# Substitutions in a minibinder against a SnoaL-like domain-containing protein

The target was a SnoaL-like domain-containing protein.

Target sequence: MNKDAMSVFNAYNDALIKGDFAGVFETMTDDIKWHQPGSNPLSGVALGKKALGEHLGKFAEKSNGTFKVLTNWVSSNGCFVAANVNFVAEHSNGDRLDMNGIDLFRIENGLIQEVWLFSSKQDIEDNFWR

Starting binder sequence: EDYEKIDLDKLSNAELTRLMFIPIALASKKARKKTAVWLKENYGMEYSDLFNRANFTPEEFRKFAKAFLRHIIRVSAQ

Predicted complex (target, then binder):
């Protein structure tokens, strides 16, 4: 029996909080589709684990490893999980990001298939990641 | 793979950090298990420790990151 969507999200989030990115990627399908919002160098769609790894590597590089995501609350509807999150980062230039958003996950067959991120103040985030 | 041909001695710590995410994302279950054992046996570390900068001086991180990359690339090539 495949895990339900909330159980998969919890595994993803537990790994993410620990900084265990091997565990994070294990919750995903090989052809994961990851939608990063906005109009900045990190924006766009990462298709597949290699592209997503490159994407996360760019986040880590620009934030000098300080990027963190915390889940405030989460709800599910069928295969979809919507998480209200807070994300923080300190850019190498000293700028700080502390912003709320929504992460929407489509989870099927026990694996995360697709993710859409929404930022509460996209223009501020775009300027931060420029 | 493209990252298997990269001269790690020429990379900065930031570039090493960026590069480490790729083999982590792509490792098979077998390679992940071998790497978890290798981390524990050689460094007393878990995967969750890889990017915790409190664990390393810049020089220590550089040596570790190169060793980690060589290991995970090697076990993933099997």

All structures and binding outcomes here were predicted from modeled complexes, not measured.

## R32->A

In the starting design, which served as the current lead, R32 in the binder's second helix lay against target A22 and formed a salt bridge with target E26. With R32->A, the binder was predicted to hold the target far more loosely.

Alanine only grazed target E26 and no longer reached A22. A lone methyl group may have been too little for this patch, although that did not establish a need for the salt bridge itself. R32 was kept.

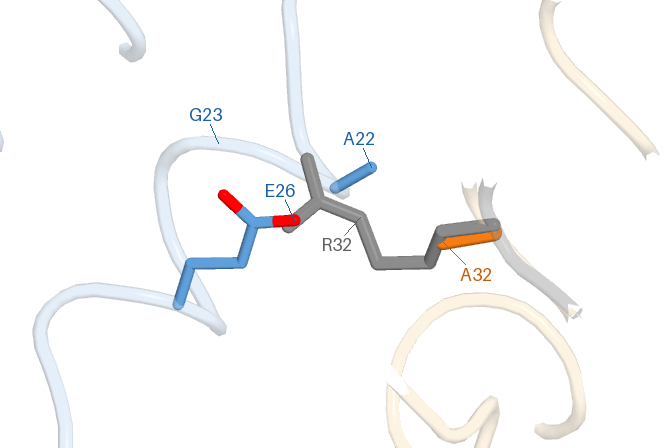
Binder R32->A, with the old side chain in gray, the new one in orange, and target A22, G23 and E26 in blue. The close-ups each come from a single predicted structure, whose polar contacts are dashed; the text counts only contacts that most of the models share.

## R18->Y

Binder R18, in the first helix, rested on target G57, K58 and E61, pairing its charge with E61. Given R18->Y, the binder was expected to bind far worse than the current lead.

Tyrosine touched target E54, G57 and K58 but made no salt bridge. Its neutral ring probably could not replace a positive charge beside this glutamate-bearing helix, and the candidate was dropped.

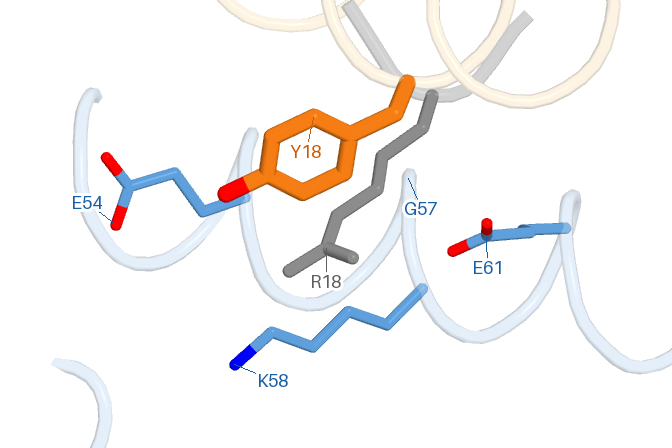
Binder R18->Y beside target E54, G57, K58 and E61.

## A25->I

The small A25 in the binder's first helix sat against target F25 and K49. Compared with the current lead, A25->I came out far worse in predicted binding.

Modeling gave no reliable placement for this candidate, so its contacts could not be read. One plausible explanation was that the branched isoleucine needed more room than the site offered. Alanine stayed.

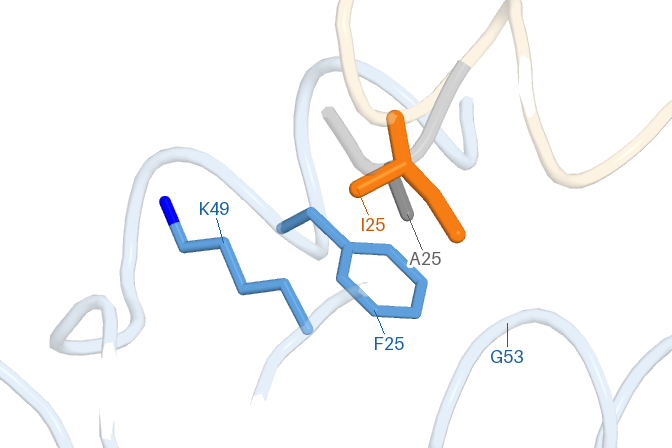
Binder A25->I with target F25, K49 and G53.

## R18->H

This candidate put histidine in place of binder R18, which lay along target G57 and K58 and bridged to E61. The R18->H variant's predicted binding fell far short of the current lead's.

Histidine still touched target G57 and K58, and it formed hydrogen bonds to E61 and the backbone of E54. Histidine is mostly uncharged at neutral pH, so the result suggested that hydrogen bonds were a poor substitute for charge here. The substitution was not kept.

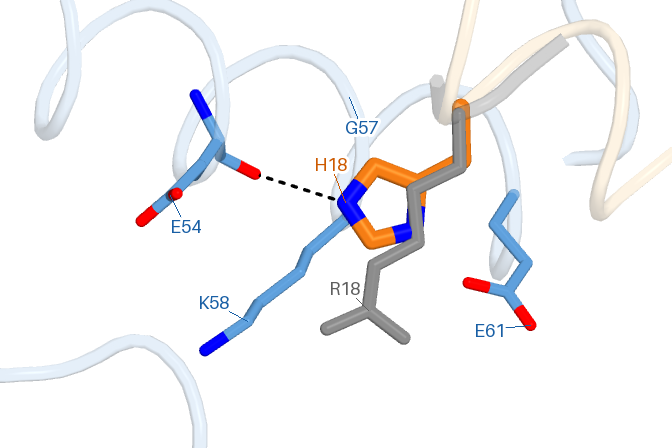
Binder R18->H near target E54, G57, K58 and E61.

## E59->P

E59, in the binder's third helix, had no lasting contact with the target. For E59->P, the prediction was looser binding than that of the current lead.

Proline made no lasting contact either, so the interface offered no explanation. Because proline lacks a backbone amide hydrogen and restricts the chain, it may have disturbed the binder's local shape. E59 remained.

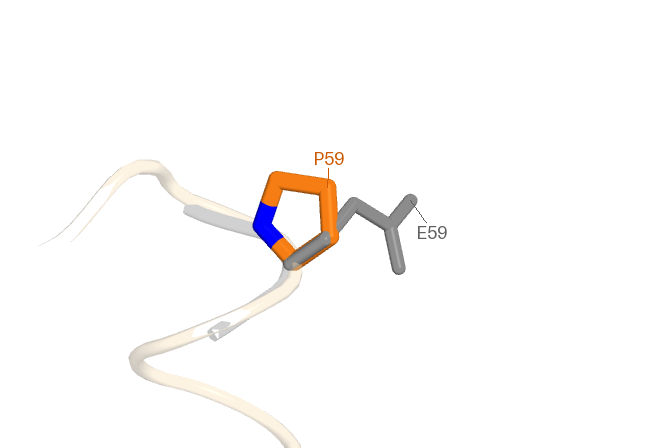
Binder E59->P, with no target residue near enough to draw.

## R18->E

R18->E reversed the charge of the binder side chain that touched target G57 and K58 and paired with E61. With this substitution, the binder was expected to bind far worse than the current lead.

Glutamate still lay against target G57, K58 and E61, but now brought a negative charge close to E61. The neighbors were unchanged, which pointed to repulsion replacing attraction as the likely cause. The candidate was set aside.

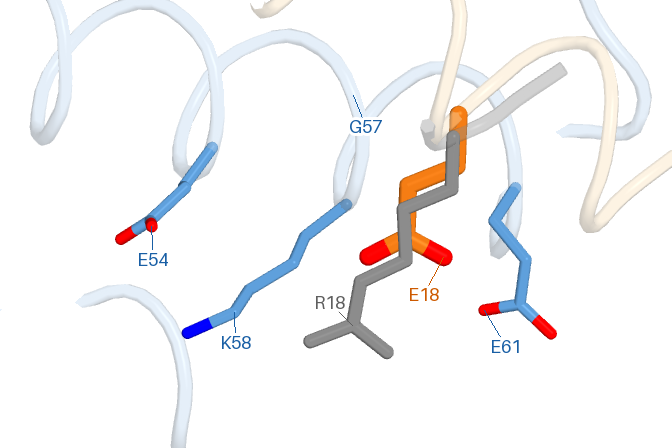
Binder R18->E alongside target E54, G57, K58 and E61.

## L50->V

L50 lay in a binder loop and did not consistently touch the target. Against the current lead, L50->V was computed to bind better.

Valine had no consistent target contact either, leaving the gain unexplained at the interface. The shorter, branched side chain might have helped settle the loop, which carried the contacting binder residues Y47, S48 and F51. This candidate became the current lead, and L50->V was carried forward.

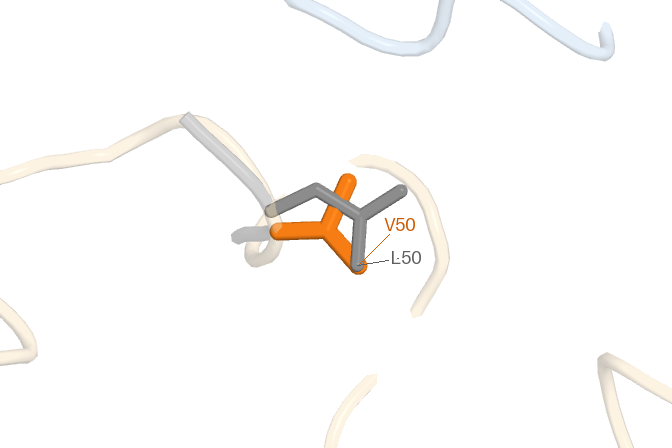
Binder L50->V, with no target residue within drawing range.

## E15->D

Binder E15, in the first helix, held its negative charge near that of target E61. In predicted binding, the E15->D variant underperformed the current lead by a wide margin.

Aspartate left the same like-charge pairing in place, so the contacts did not account for the difference. Aspartate generally suits helices less well than glutamate, and it may have unsettled this one. E15 was retained.

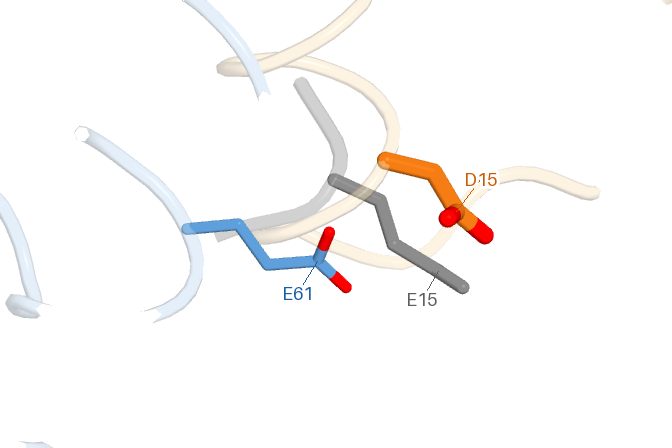
Binder E15->D next to target E61.

## Y47->M

Y47, in a loop of the binder, rested against target A22. With Y47->M, the modeled binder held the target far more loosely than the current lead did.

Methionine only brushed target D20 and A22. A broad, rigid ring probably covered the small alanine more effectively than a narrow, flexible chain could, and tyrosine stayed in the design.

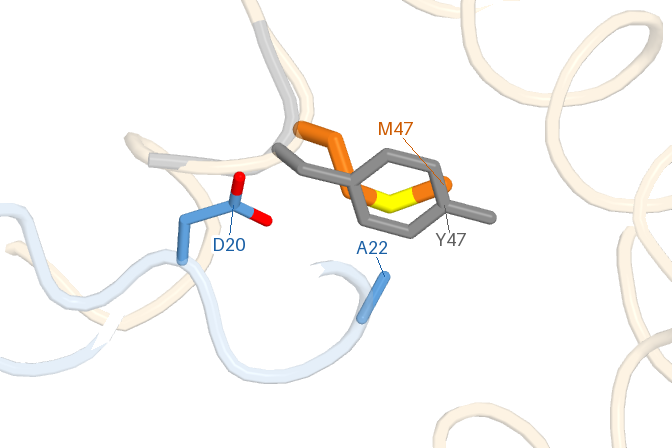
Binder Y47->M with target D20 and A22.

## L26->Y

L26, in the binder's first helix, leaned on target K49 and K50. Once given L26->Y, the binder was predicted to bind far worse than the current lead.

Tyrosine kept the contact with target K50 but lost K49. Lysines have long hydrocarbon stems that can pack with nonpolar groups, and leucine seemed to fit this pair better than the larger ring did. The substitution was discarded.

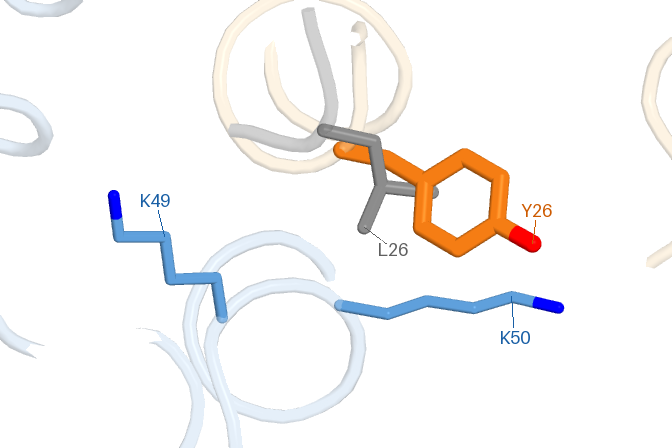
Binder L26->Y beside target K49 and K50.

## R18->K

Here lysine replaced binder R18, the salt-bridge partner of target E61 and a neighbor of G57 and K58. Set against the current lead, R18->K was about equivalent in predicted binding.

Lysine preserved the salt bridge and the packing with target G57 and E61, though not with K58. Binder E15 also no longer sat close to target E61. Alongside the tyrosine, histidine and glutamate results, this suggested that positive charge mattered more than arginine's particular shape. With no clear gain, the current lead kept R18.

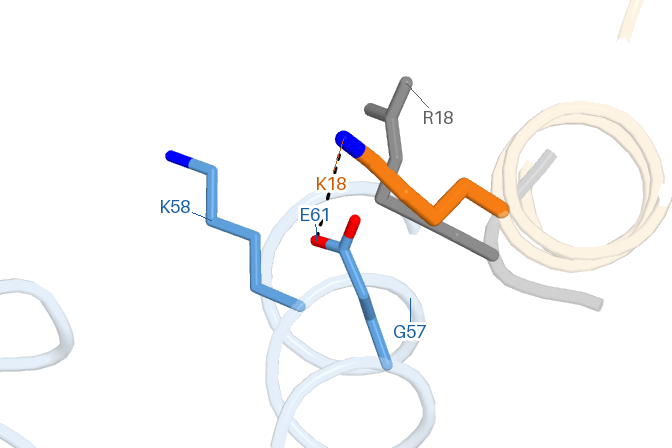
Binder R18->K near target G57, K58 and E61.

## R32->T

This substitution placed threonine at binder R32, which touched target A22 and formed a salt bridge with E26. The R32->T variant's predicted binding roughly paralleled that of the current lead.

Threonine made only glancing contact with target A22 and E26, so the salt bridge appeared dispensable. Its slightly greater bulk or its hydroxyl might have set it apart from alanine, but the contacts did little to explain so large a gap, and alanine had been tried without L50->V. The current lead was unchanged.

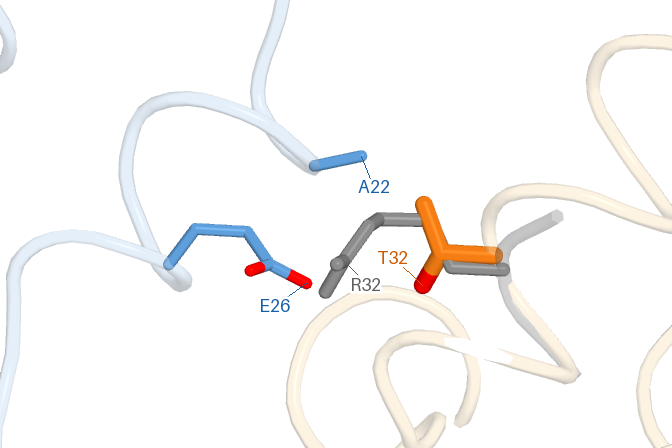
Binder R32->T with target A22 and E26.

## R18->W

Tryptophan was substituted for binder R18, which stretched across target G57, K58 and E61. For R18->W, modeling indicated far looser binding than for the current lead.

No dependable arrangement of the complex emerged, so no new contacts could be assigned. Loss of the positive charge was again a likely cause, perhaps compounded by the bulky indole ring. The candidate was dropped.

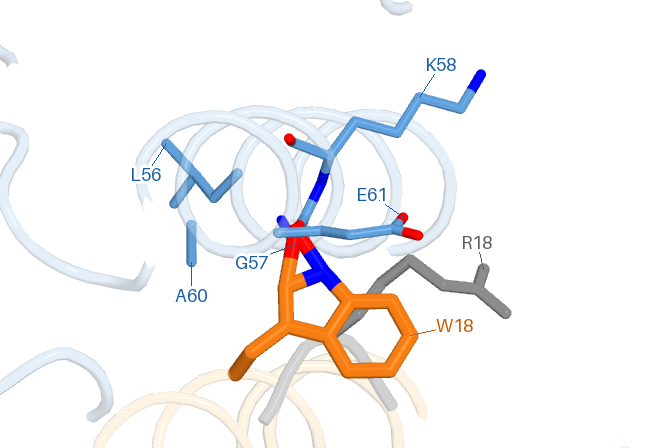
Binder R18->W alongside target L56, G57, K58, A60 and E61.

## R18->L

R18->L exchanged the binder arginine that paired with target E61 and touched G57 and K58 for a nonpolar side chain. Carrying leucine, the binder was expected to bind far worse than the current lead.

Its placement on the target was too uncertain to interpret. Leucine is usually comfortable in a helix, so the missing charge seemed a likelier cause than damage to the fold. R18 stayed.

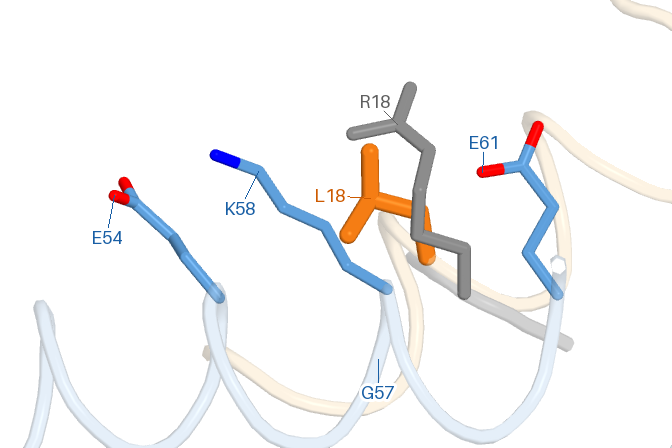
Binder R18->L beside target E54, G57, K58 and E61.

## P23->Q

P23 sat within the binder's first helix, with no persistent target contact. Relative to the current lead, P23->Q was computed to bind far better.

Glutamine made no persistent contact either, but the interface shifted elsewhere. Binder E1 gained a salt bridge with target K50, and binder A14 came to rest on target E61. Binder E15 no longer lay close to that glutamate, binder R18 stopped packing against it, and binder I24 lost its contact with target F21.

Proline interrupts a helix's hydrogen bonding and often bends it, so its removal probably let this helix sit differently along the target. The candidate became the current lead, carrying P23->Q + L50->V.

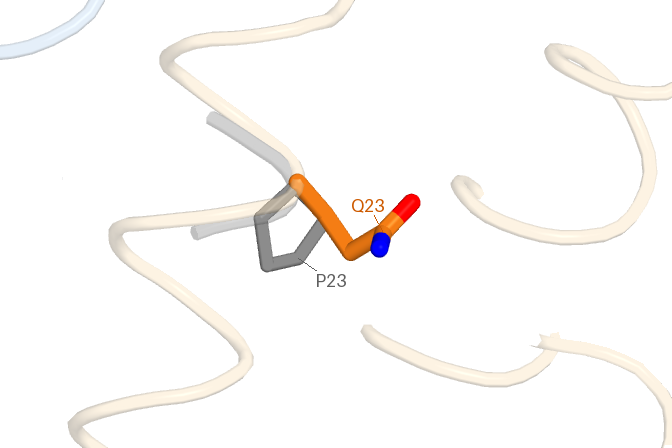
Binder P23->Q, with no target residue close enough to show.

## F21->S

The binder's F21, in the first helix, nestled among target F21, G53, L56, G57 and A60. The F21->S variant's predicted binding lagged far behind the current lead's.

Serine formed a hydrogen bond to the backbone of target G53, and binder T17 gained a contact with target E61, but the ring's packing was gone. Glycines leave room on a helix surface for a large side chain, and a small polar residue probably left this hydrophobic hollow unfilled. Phenylalanine was kept.

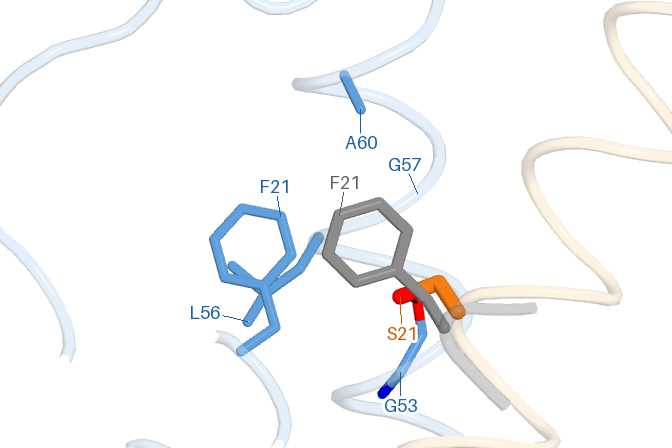
Binder F21->S among target F21, G53, L56, G57 and A60.

## The final design: P23->Q + L50->V

The best design overall carried P23->Q + L50->V. It was predicted to bind far better than the starting design, and its interface was modeled with confidence.

Final binder sequence: EDYEKIDLDKLSNAELTRLMFIQIALASKKARKKTAVWLKENYGMEYSDVFNRANFTPEEFRKFAKAFLRHIIRVSAQ

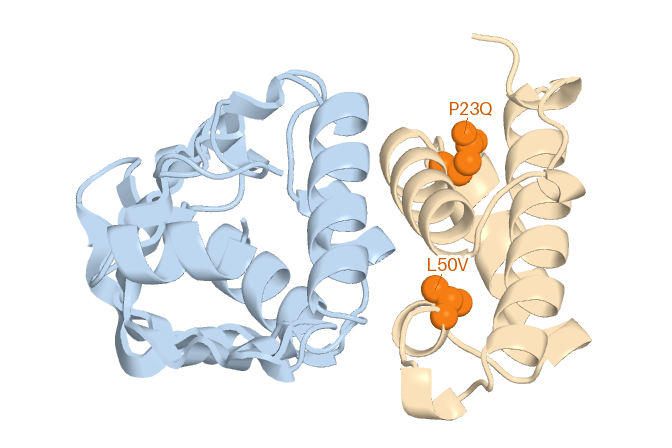
The whole final complex, with the target in pale blue, the binder in pale orange, and the substituted binder side chains Q23 and V50 as orange spheres.

## What this target wanted from a binder

The predictions favored a first helix with closely fitted nonpolar side chains. These were an aromatic ring at binder position 21 for the hollow around target G53 and G57, a small residue at 25 against target F25 and K49, and leucine at 26 beside target K50. In the binder's loop, tyrosine at 47 was preferred over methionine for covering target A22. Binder I22, I24, S48 and F51 also made contacts, as did E1 and A14, but none was varied.

At binder position 18, the predictions favored a long, positively charged side chain, either arginine or lysine. All those comparisons preceded P23->Q, however, and in the final model R18 lay against target E54 with no salt bridge to E61. Binder position 32 accepted arginine or threonine, but not alanine.

Both predicted gains, glutamine at binder position 23 and valine at 50, came without steady target contact and probably acted through the binder's shape. The changes to avoid in the binder, according to the predictions, were a neutral or acidic residue at 18, a small polar one at 21, added bulk at 25 or 26, aspartate at 15, and proline at the helical positions 23 and 59.